# Side-chain replacements in a minibinder against RHTO0S03e07756g1_1

The target, the eukaryotic protein RHTO0S03e07756g1_1: MVQDAEKFAEEDELLKKKVESRNALESFAYSLKAQLSDSEGLGGKLDSSDKKTIEAEIKKVQDWIDSEGATATAEDFDEQREQLQAAVAPITAKVYSSGAGGDSSSSSGGYHDEL

The starting 82-residue minibinder: SNLSREERIEILVDKFYELLDKIENAGGPEEVREALRKIRKGGPESPGDIFFALIYLDSKVKDKEHAKEIERLMMEIERLLQ

The predicted pose of the binder on its target:
């Protein structure tokens, strides 16, 4: 009896975490897409190539949610968010670096700063 | 809440700079301190600029409690950006 109640409570907590992680991923992707369109935000500071890169990464995540989301775990959703963030972070870093006239290397999305 | 959009933005901006102060005061690896300097130099004030600054900062932070605070603030900003 006590072990059954603990098992149900654990399963309920896992379901809540899954839902929370899925919603956080969806909201993050949606907000990022909206901000790319906002000329007063960072969307106005990115060139069209960087915007297209981020848009492609958003689409990959949204397609993944549609295909895998019903069976994914909270950890899977969190990993997707981390991957999307890792793809976006070098582009945001480029914005903060550009005023220094720094590195002549292209800011390709294939690398993130491994600092 | 019955706060205006502008008042909610001001609160989020205050929370953002308080979070930067908290992370800076904790000390930490040079890459986090450098990220903080670049963010402050940019002086983000809009929800969108703060959202992108938090994405950048989250990519550098290794402390799990700081990362959770960053993600929480990003979710607050996401609600405002809708």
């Amino acid at each position: 009896m006590v072990q059954d109640a603990e098992k149900f409570a654990e399963e309920d907590e896992l379901l809540k975490k899954k839902v929370e992680s899925r919603n956080a991923l969806e909201s993050f992707a949606y907000s990022l897409k909206a901000q790319l369109s906002d000329s007063e935000g960072l969307g106005g500071k990115l060139d069209s190539s960087d915007k297209k890169t981020i848009e492609a990464e958003i689409k990959k995540v949204q397609d993944w949610i549609d295909s895998e989301g019903a069976t994914a775990t909270a950890e899977d959703f969190d990993e997707q968010r981390e991957q999307l963030q890792a793809a976006v972070a070098p582009i945001t870093a480029k914005v903060y670096s550009s005023g220094a006239g720094g590195d002549s290397s292209s800011s390709s999305g294939g690398y993130h700063d491994e600092l | 809440s019955n706060l205006s959009r502008e008042e909610r933005i001001e609160i989020l901006v205050d929370k953002f700079y308080e979070l930067l102060d908290k992370i800076e005061n904790a000390g930490g690896p040079e890459e986090v301190r450098e990220a903080l300097r670049k963010i402050r130099k940019g002086g983000p004030e809009s929800p969108g600029d703060i959202f992108f600054a938090l994405i950048y900062l989250d990519s550098k932070v290794k402390d799990k409690e700081h990362a959770k605070e960053i993600e929480r603030l990003m979710m607050e900003i996401e609600r405002l950006l809708q």

The site was mostly helical. The target offered hydrophobic surface at Phe28, Leu32, Leu42, Val88, Ala93 and Tyr96, polar side chains such as Ser31, Gln35 and Gln85, and charges at Lys45, Arg81 and Glu82. The starting binder faced it with helices 3 and 4.

Nothing was measured at the bench: all structures and binding outcomes were computed. Each round ranked one replacement against the working design, the best variant up to that point.

## Round 1: p.Phe51Leu

Binder Phe51, in helix 3, rested against target Phe28, Ser31 and Leu32. The leucine variant's affinity was estimated to be higher than that of the starting design, and it became the working design. Leu51 only grazed target Phe28 and Ser31, while binder Met74 gained contact with Phe28. The smaller side chain may have let its neighbours settle more comfortably.

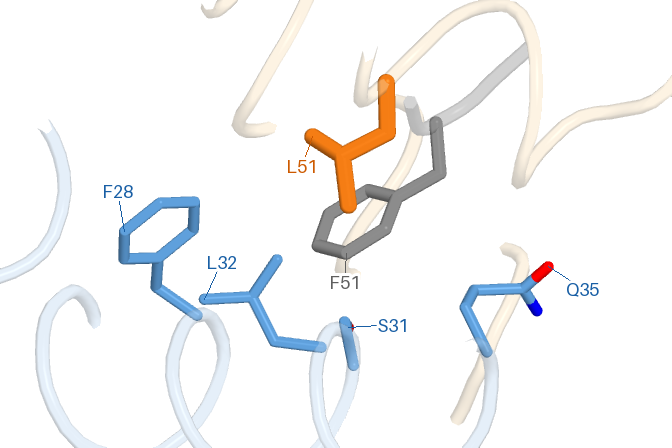
The p.Phe51Leu replacement, with the old side chain gray, the new one orange and target Phe28, Ser31, Leu32 and Gln35 blue. Throughout, dashed lines are the polar contacts of just the one model drawn; only those that persist from model to model count as bonds in the text.

## Round 2: p.Phe52Leu

Next along helix 3, Phe52 contacted target Leu32, Gln35, Leu42, Val88 and Thr92. Leucine here made for a worse predicted binder. It retained only Leu42 and Thr92, which suggests that the ring's breadth was needed to span this patch.

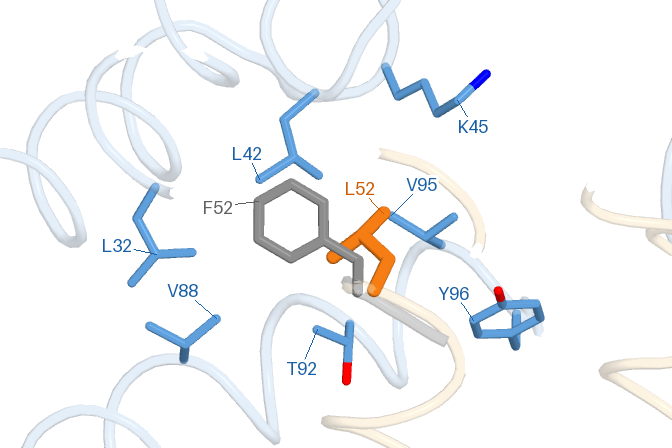
The p.Phe52Leu replacement among target Leu32, Leu42, Val88 and Thr92.

## Round 3: p.Gly48Asn

Gly48, in binder helix 3, lightly brushed target Gln35. With asparagine in its place, computed affinity fell sharply. Asn48 lay against target Gln35 and hydrogen-bonded to Ser31, but the binder lost Asp49's salt bridge to target Lys45 and Ala53's backbone hydrogen bond to target Tyr96. The local gain apparently cost more elsewhere.

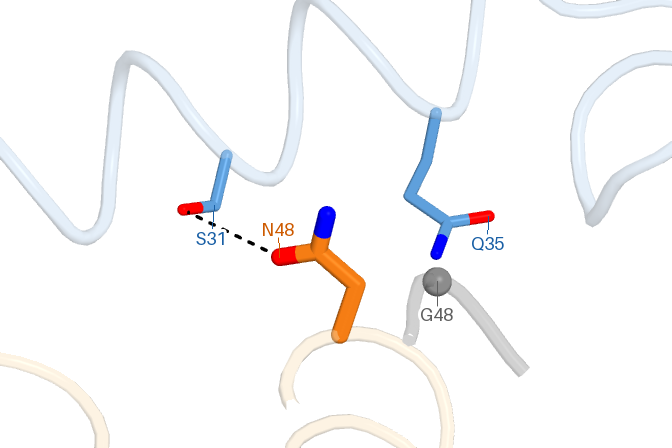
The p.Gly48Asn replacement beside target Ser31 and Gln35.

## Round 4: p.Ile55Tyr

Ile55, in binder helix 3, sat against target Phe28, Val88 and Ala89. The tyrosine variant was modelled to bind far less tightly than the working design. It could not be placed on the target with confidence; a long ring with a polar tip may not have fitted this hydrophobic spot.

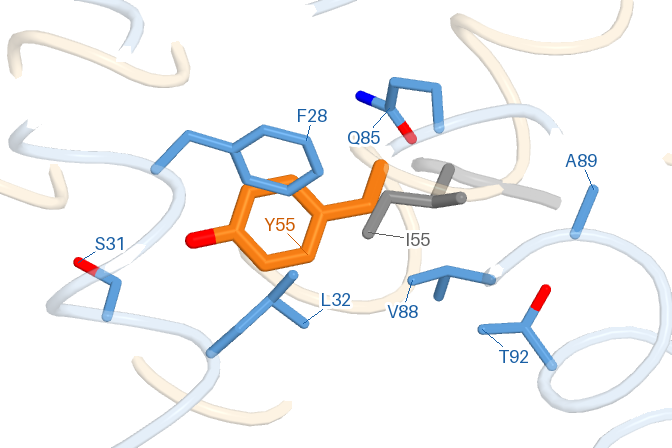
The p.Ile55Tyr replacement with target Phe28, Val88, Ala89 and Thr92.

## Round 5: p.Tyr56Phe

The adjacent binder residue, Tyr56, leaned on target Ala93 and Tyr96. The phenylalanine variant's estimated affinity was close to that of the working design, which kept tyrosine. Phe56 held both contacts and added target Thr92, so the hydroxyl seemed dispensable.

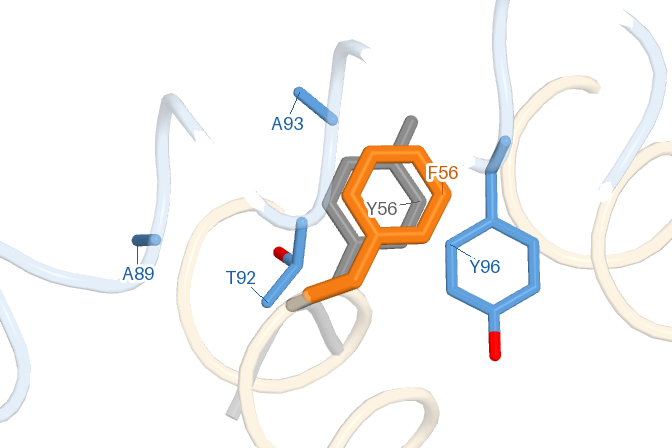
The p.Tyr56Phe replacement near target Thr92, Ala93 and Tyr96.

## Round 6: p.Phe52Met

Binder Phe52, still spanning target Leu32, Gln35, Leu42, Val88 and Thr92, was changed to methionine. This was predicted to make a poorer binder. Like leucine, Met52 reached only Leu42 and Thr92, and binder Leu81 also lost target Gln35. Hydrophobicity alone appeared to be no substitute for the ring's shape.

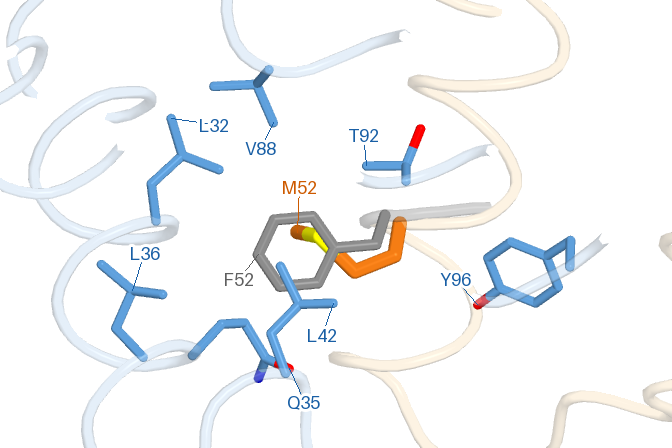
The p.Phe52Met replacement among target Leu32, Gln35, Leu42 and Thr92.

## Round 7: p.Gly48His

Histidine replaced binder Gly48, which had just reached target Gln35. Predicted affinity dropped steeply, and no reliable bound arrangement emerged. Together with the asparagine result, this suggested that a side chain here disturbed the seating of helix 3.

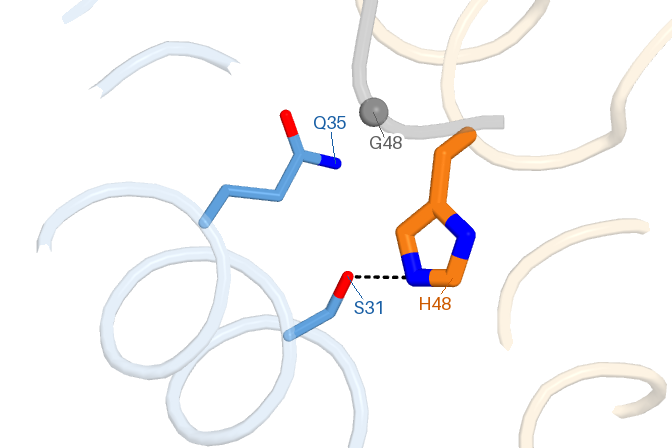
The p.Gly48His replacement beside target Ser31 and Gln35.

## Round 8: p.Tyr56Arg

Binder Tyr56, lying on target Ala93 and Tyr96, was exchanged for arginine. The modelled complex was much weaker than that of the working design, and its geometry was uncertain. A flexible, charged side chain was probably a poor match for this largely nonpolar surface.

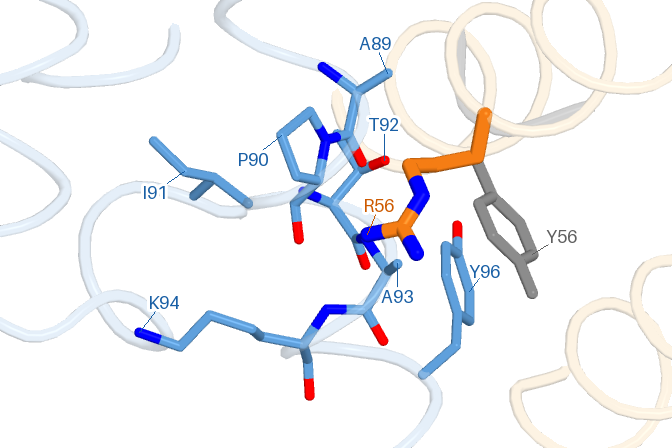
The p.Tyr56Arg variant laid onto the earlier design's pose, near target Thr92, Ala93 and Tyr96.

## Round 9: p.Arg79Lys

Arg79, in binder helix 4, had no consistent contact with the target. The lysine variant's affinity was estimated to be about the same, and it was not carried forward. Lys79 only skimmed target Ser27, so exchanging one positive residue for another at the rim probably changed little.

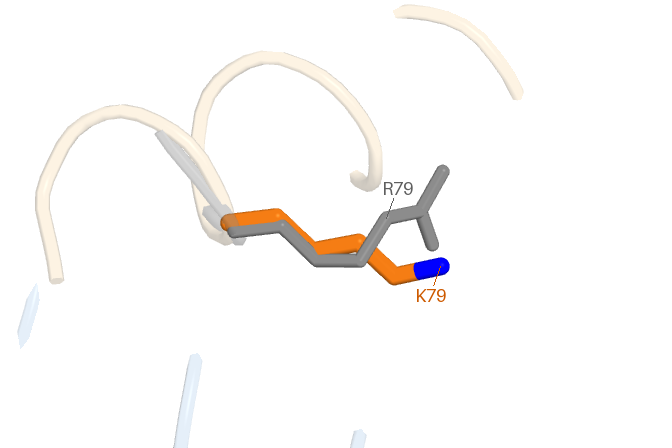
The p.Arg79Lys replacement, with no target residue near enough to draw.

## Round 10: p.Asp58Lys

Asp58, in binder helix 3, hydrogen-bonded to target Gln85. Lysine made for a far better predicted binder and joined the working design.

Lys58 kept the hydrogen bond and formed a salt bridge with target Glu82. Binder Glu71 gained a salt bridge to target Arg81 and a hydrogen bond to Gln85, although it also came near the like-charged Glu82. Reversing the charge at position 58 plausibly supplied a positive partner in an acid-rich region.

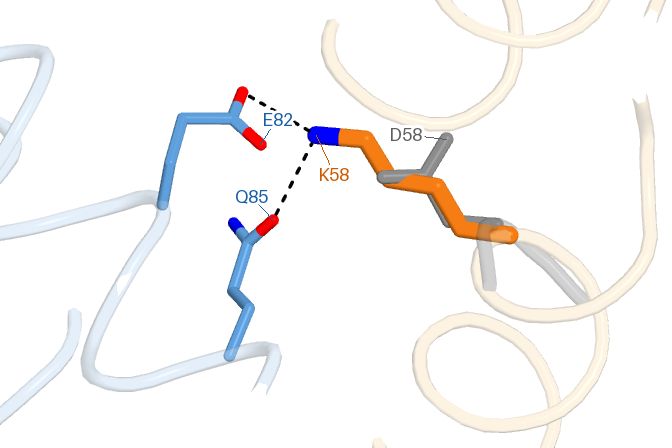
The p.Asp58Lys replacement with target Glu82 and Gln85.

## Round 11: p.Gly48Tyr

Binder Gly48, in glancing contact with target Gln35, was changed to tyrosine. Computed affinity slipped. Tyr48 met target Ala34 and Gln35 and made a backbone hydrogen bond with the latter, but binder Phe52 lost target Leu32. Tyrosine cost less than the smaller asparagine or histidine, so bulk alone did not explain the preference for glycine.

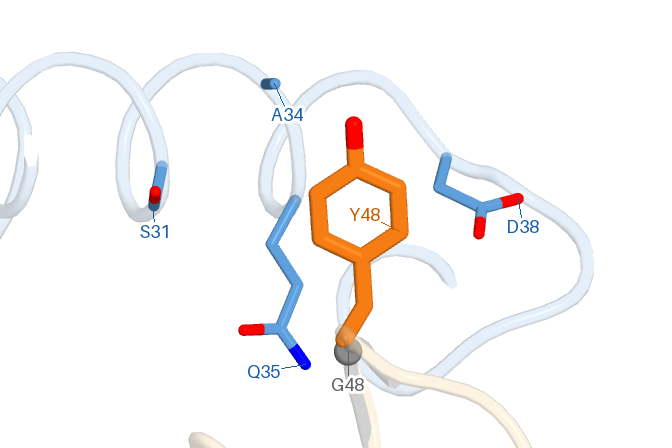
The p.Gly48Tyr replacement near target Ser31, Ala34, Gln35 and Asp38.

## Round 12: p.Lys38His

Lys38 reached from binder helix 2 to target Tyr96. The histidine variant was predicted to bind more tightly and became the working design. His38 touched both target Tyr96 and Ser97. Binder Pro44 also met Tyr96, and binder Asp49 hydrogen-bonded to the backbone of target Leu42, although binder Phe52 lost target Leu32. The compact ring may have let this edge of the interface close up.

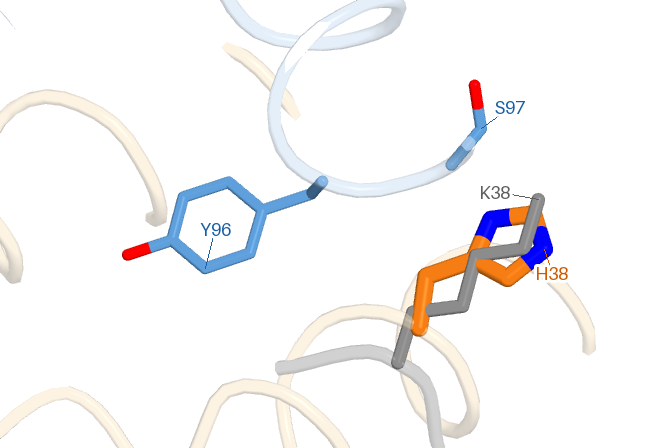
The p.Lys38His replacement beside target Tyr96 and Ser97.

## Round 13: p.Tyr56Leu

Binder Tyr56 now contacted target Thr92, Ala93 and Tyr96, with a backbone hydrogen bond to Thr92. The leucine variant's estimated affinity roughly matched that of the working design, so tyrosine stayed. Leu56 kept Ala93 and Tyr96. With phenylalanine also tolerated and arginine not, the position seemed to need hydrophobic surface, aromatic or otherwise.

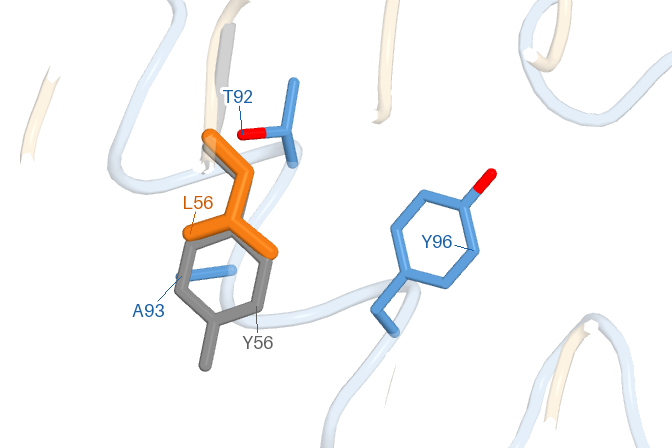
The p.Tyr56Leu replacement with target Thr92, Ala93 and Tyr96.

## Round 14: p.Leu51Trp

Binder Leu51 made only light contact with target Phe28 and Ser31. Tryptophan gave a worse binder in the prediction. Trp51 pressed on target Phe28, Ser31, Leu32 and Gln35, while binder Asp49 traded its hold on target Leu42 for a salt bridge with Lys45. Both aromatics at this position touched more than leucine yet ranked lower, perhaps because their bulk displaced neighbouring contacts.

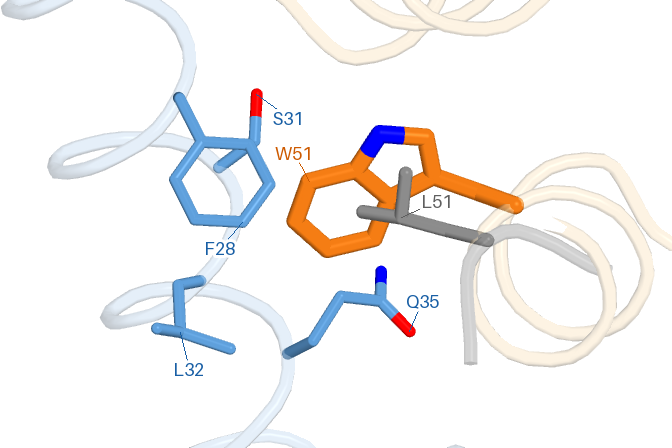
The p.Leu51Trp replacement among target Phe28, Ser31, Leu32 and Gln35.

## Round 15: p.Glu78Leu

Glu78, in binder helix 4, lay against target Phe28 and Ser31 and formed a salt bridge with Arg81. Where leucine replaced it, modelled affinity declined. Leu78 contacted target Ala24, Ser27 and Phe28, with a backbone hydrogen bond to Ser27. That probably failed to repay the lost salt bridge and the contacts given up by binder Pro44, Asp49 and Phe52.

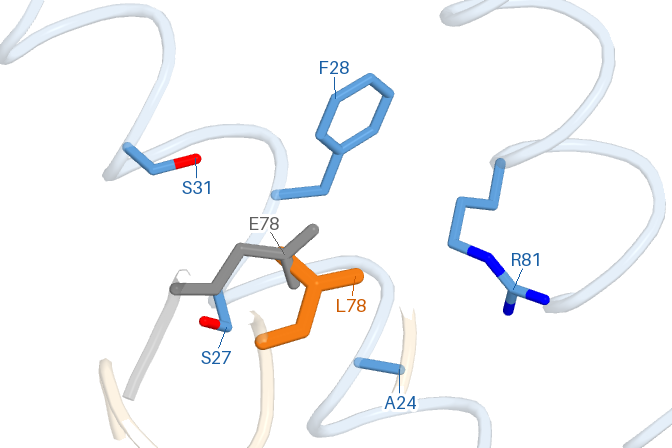
The p.Glu78Leu replacement near target Ala24, Ser27, Phe28 and Arg81.

## Round 16: p.Ser59Thr

Ser59, in binder helix 3, scarcely reached target Ala89. The threonine variant was computed to bind far less tightly. Thr59 made the same faint contact, which left the large loss unexplained locally. Elsewhere, binder Asp49 lost packing against target Leu42, and binder Phe52 exchanged target Gly43 and Leu46 for Leu32. Threonine's branching next to the backbone may have strained the helix.

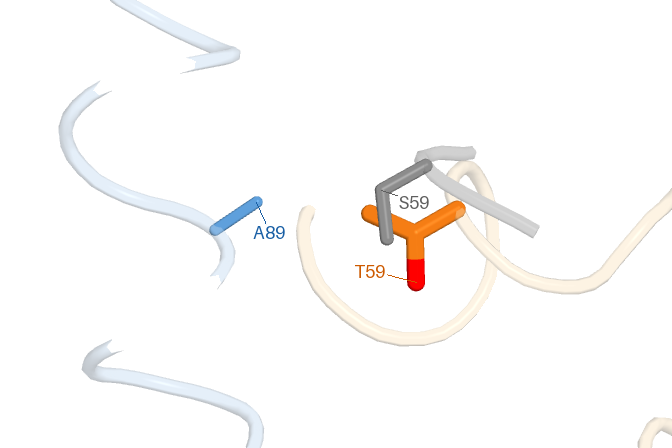
The p.Ser59Thr replacement beside target Ala89.

## Round 17: p.Ala53Leu

Ala53, in binder helix 3, nestled against target Tyr96. The leucine variant's affinity was estimated to be lower than the working design's. Leu53 still touched Tyr96, but the binder shifted, and its His38 and Pro44 lost that ring. The larger side chain probably acted as a wedge, which new salt bridges to target Lys45 did not offset.

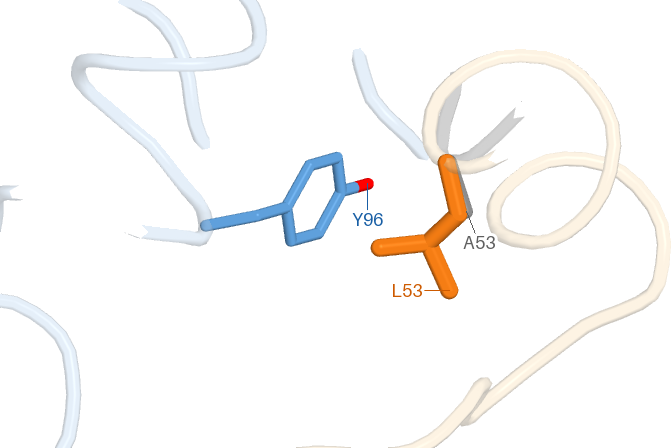
The p.Ala53Leu replacement beside target Tyr96.

## Round 18: p.Ile55Trp

Binder Ile55 was seated on target Phe28, Val88, Ala89 and Thr92. Tryptophan made for a much worse predicted binder. Trp55 swapped Val88 and Ala89 for target Leu32 and Gln35, while binder His38, Pro44 and Asp49 each lost an interaction. As with tyrosine, the ring was probably too large for the space.

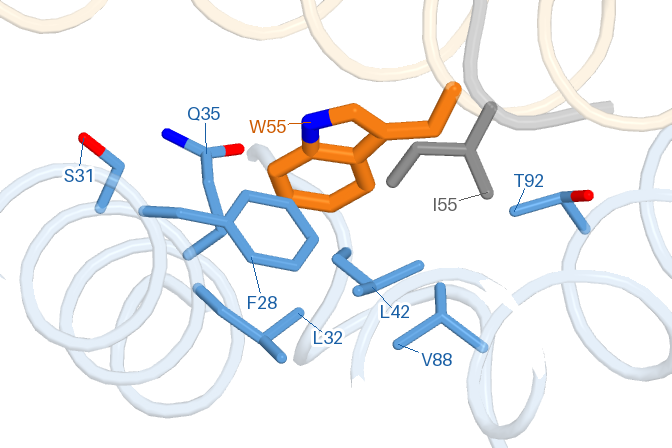
The p.Ile55Trp replacement among target Phe28, Leu32, Gln35, Val88 and Thr92.

## The resulting design

The highest-ranked design carried p.Phe51Leu, p.Asp58Lys and p.Lys38His. It was predicted to bind far better than the start, and its interface was modelled with confidence.

Its sequence: SNLSREERIEILVDKFYELLDKIENAGGPEEVREALRHIRKGGPESPGDILFALIYLKSKVKDKEHAKEIERLMMEIERLLQ

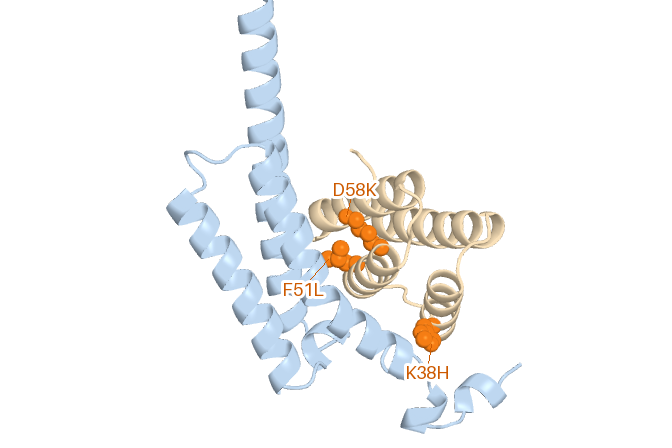
The whole final complex, with the target pale blue, the binder pale orange and the side chains that differ from the start as orange spheres.

## What this target wants from a binder

The predictions favored a hydrophobic core on binder helix 3, with each side chain sized to its place: a broad phenylalanine at 52, a compact isoleucine at 55, leucine rather than an aromatic at 51, and tyrosine, phenylalanine or leucine at 56.

Around that core they favored complementary charges, with binder Lys58 facing target Glu82, and binder Glu71 and Glu78 facing target Arg81, although Glu71 was never varied. At the other end, they favored surrounding target Tyr96 with binder His38, Pro44 and a small Ala53.

The predictions argued against enlarging binder Gly48, Ala53 or Ser59, placing large rings at 51 or 55, removing the ring at 52, putting arginine at 56, or trading Glu78 for leucine. Several of these added local contacts while others were lost, so the favored side chain was usually one that fitted its own spot and left the rest of the interface well seated.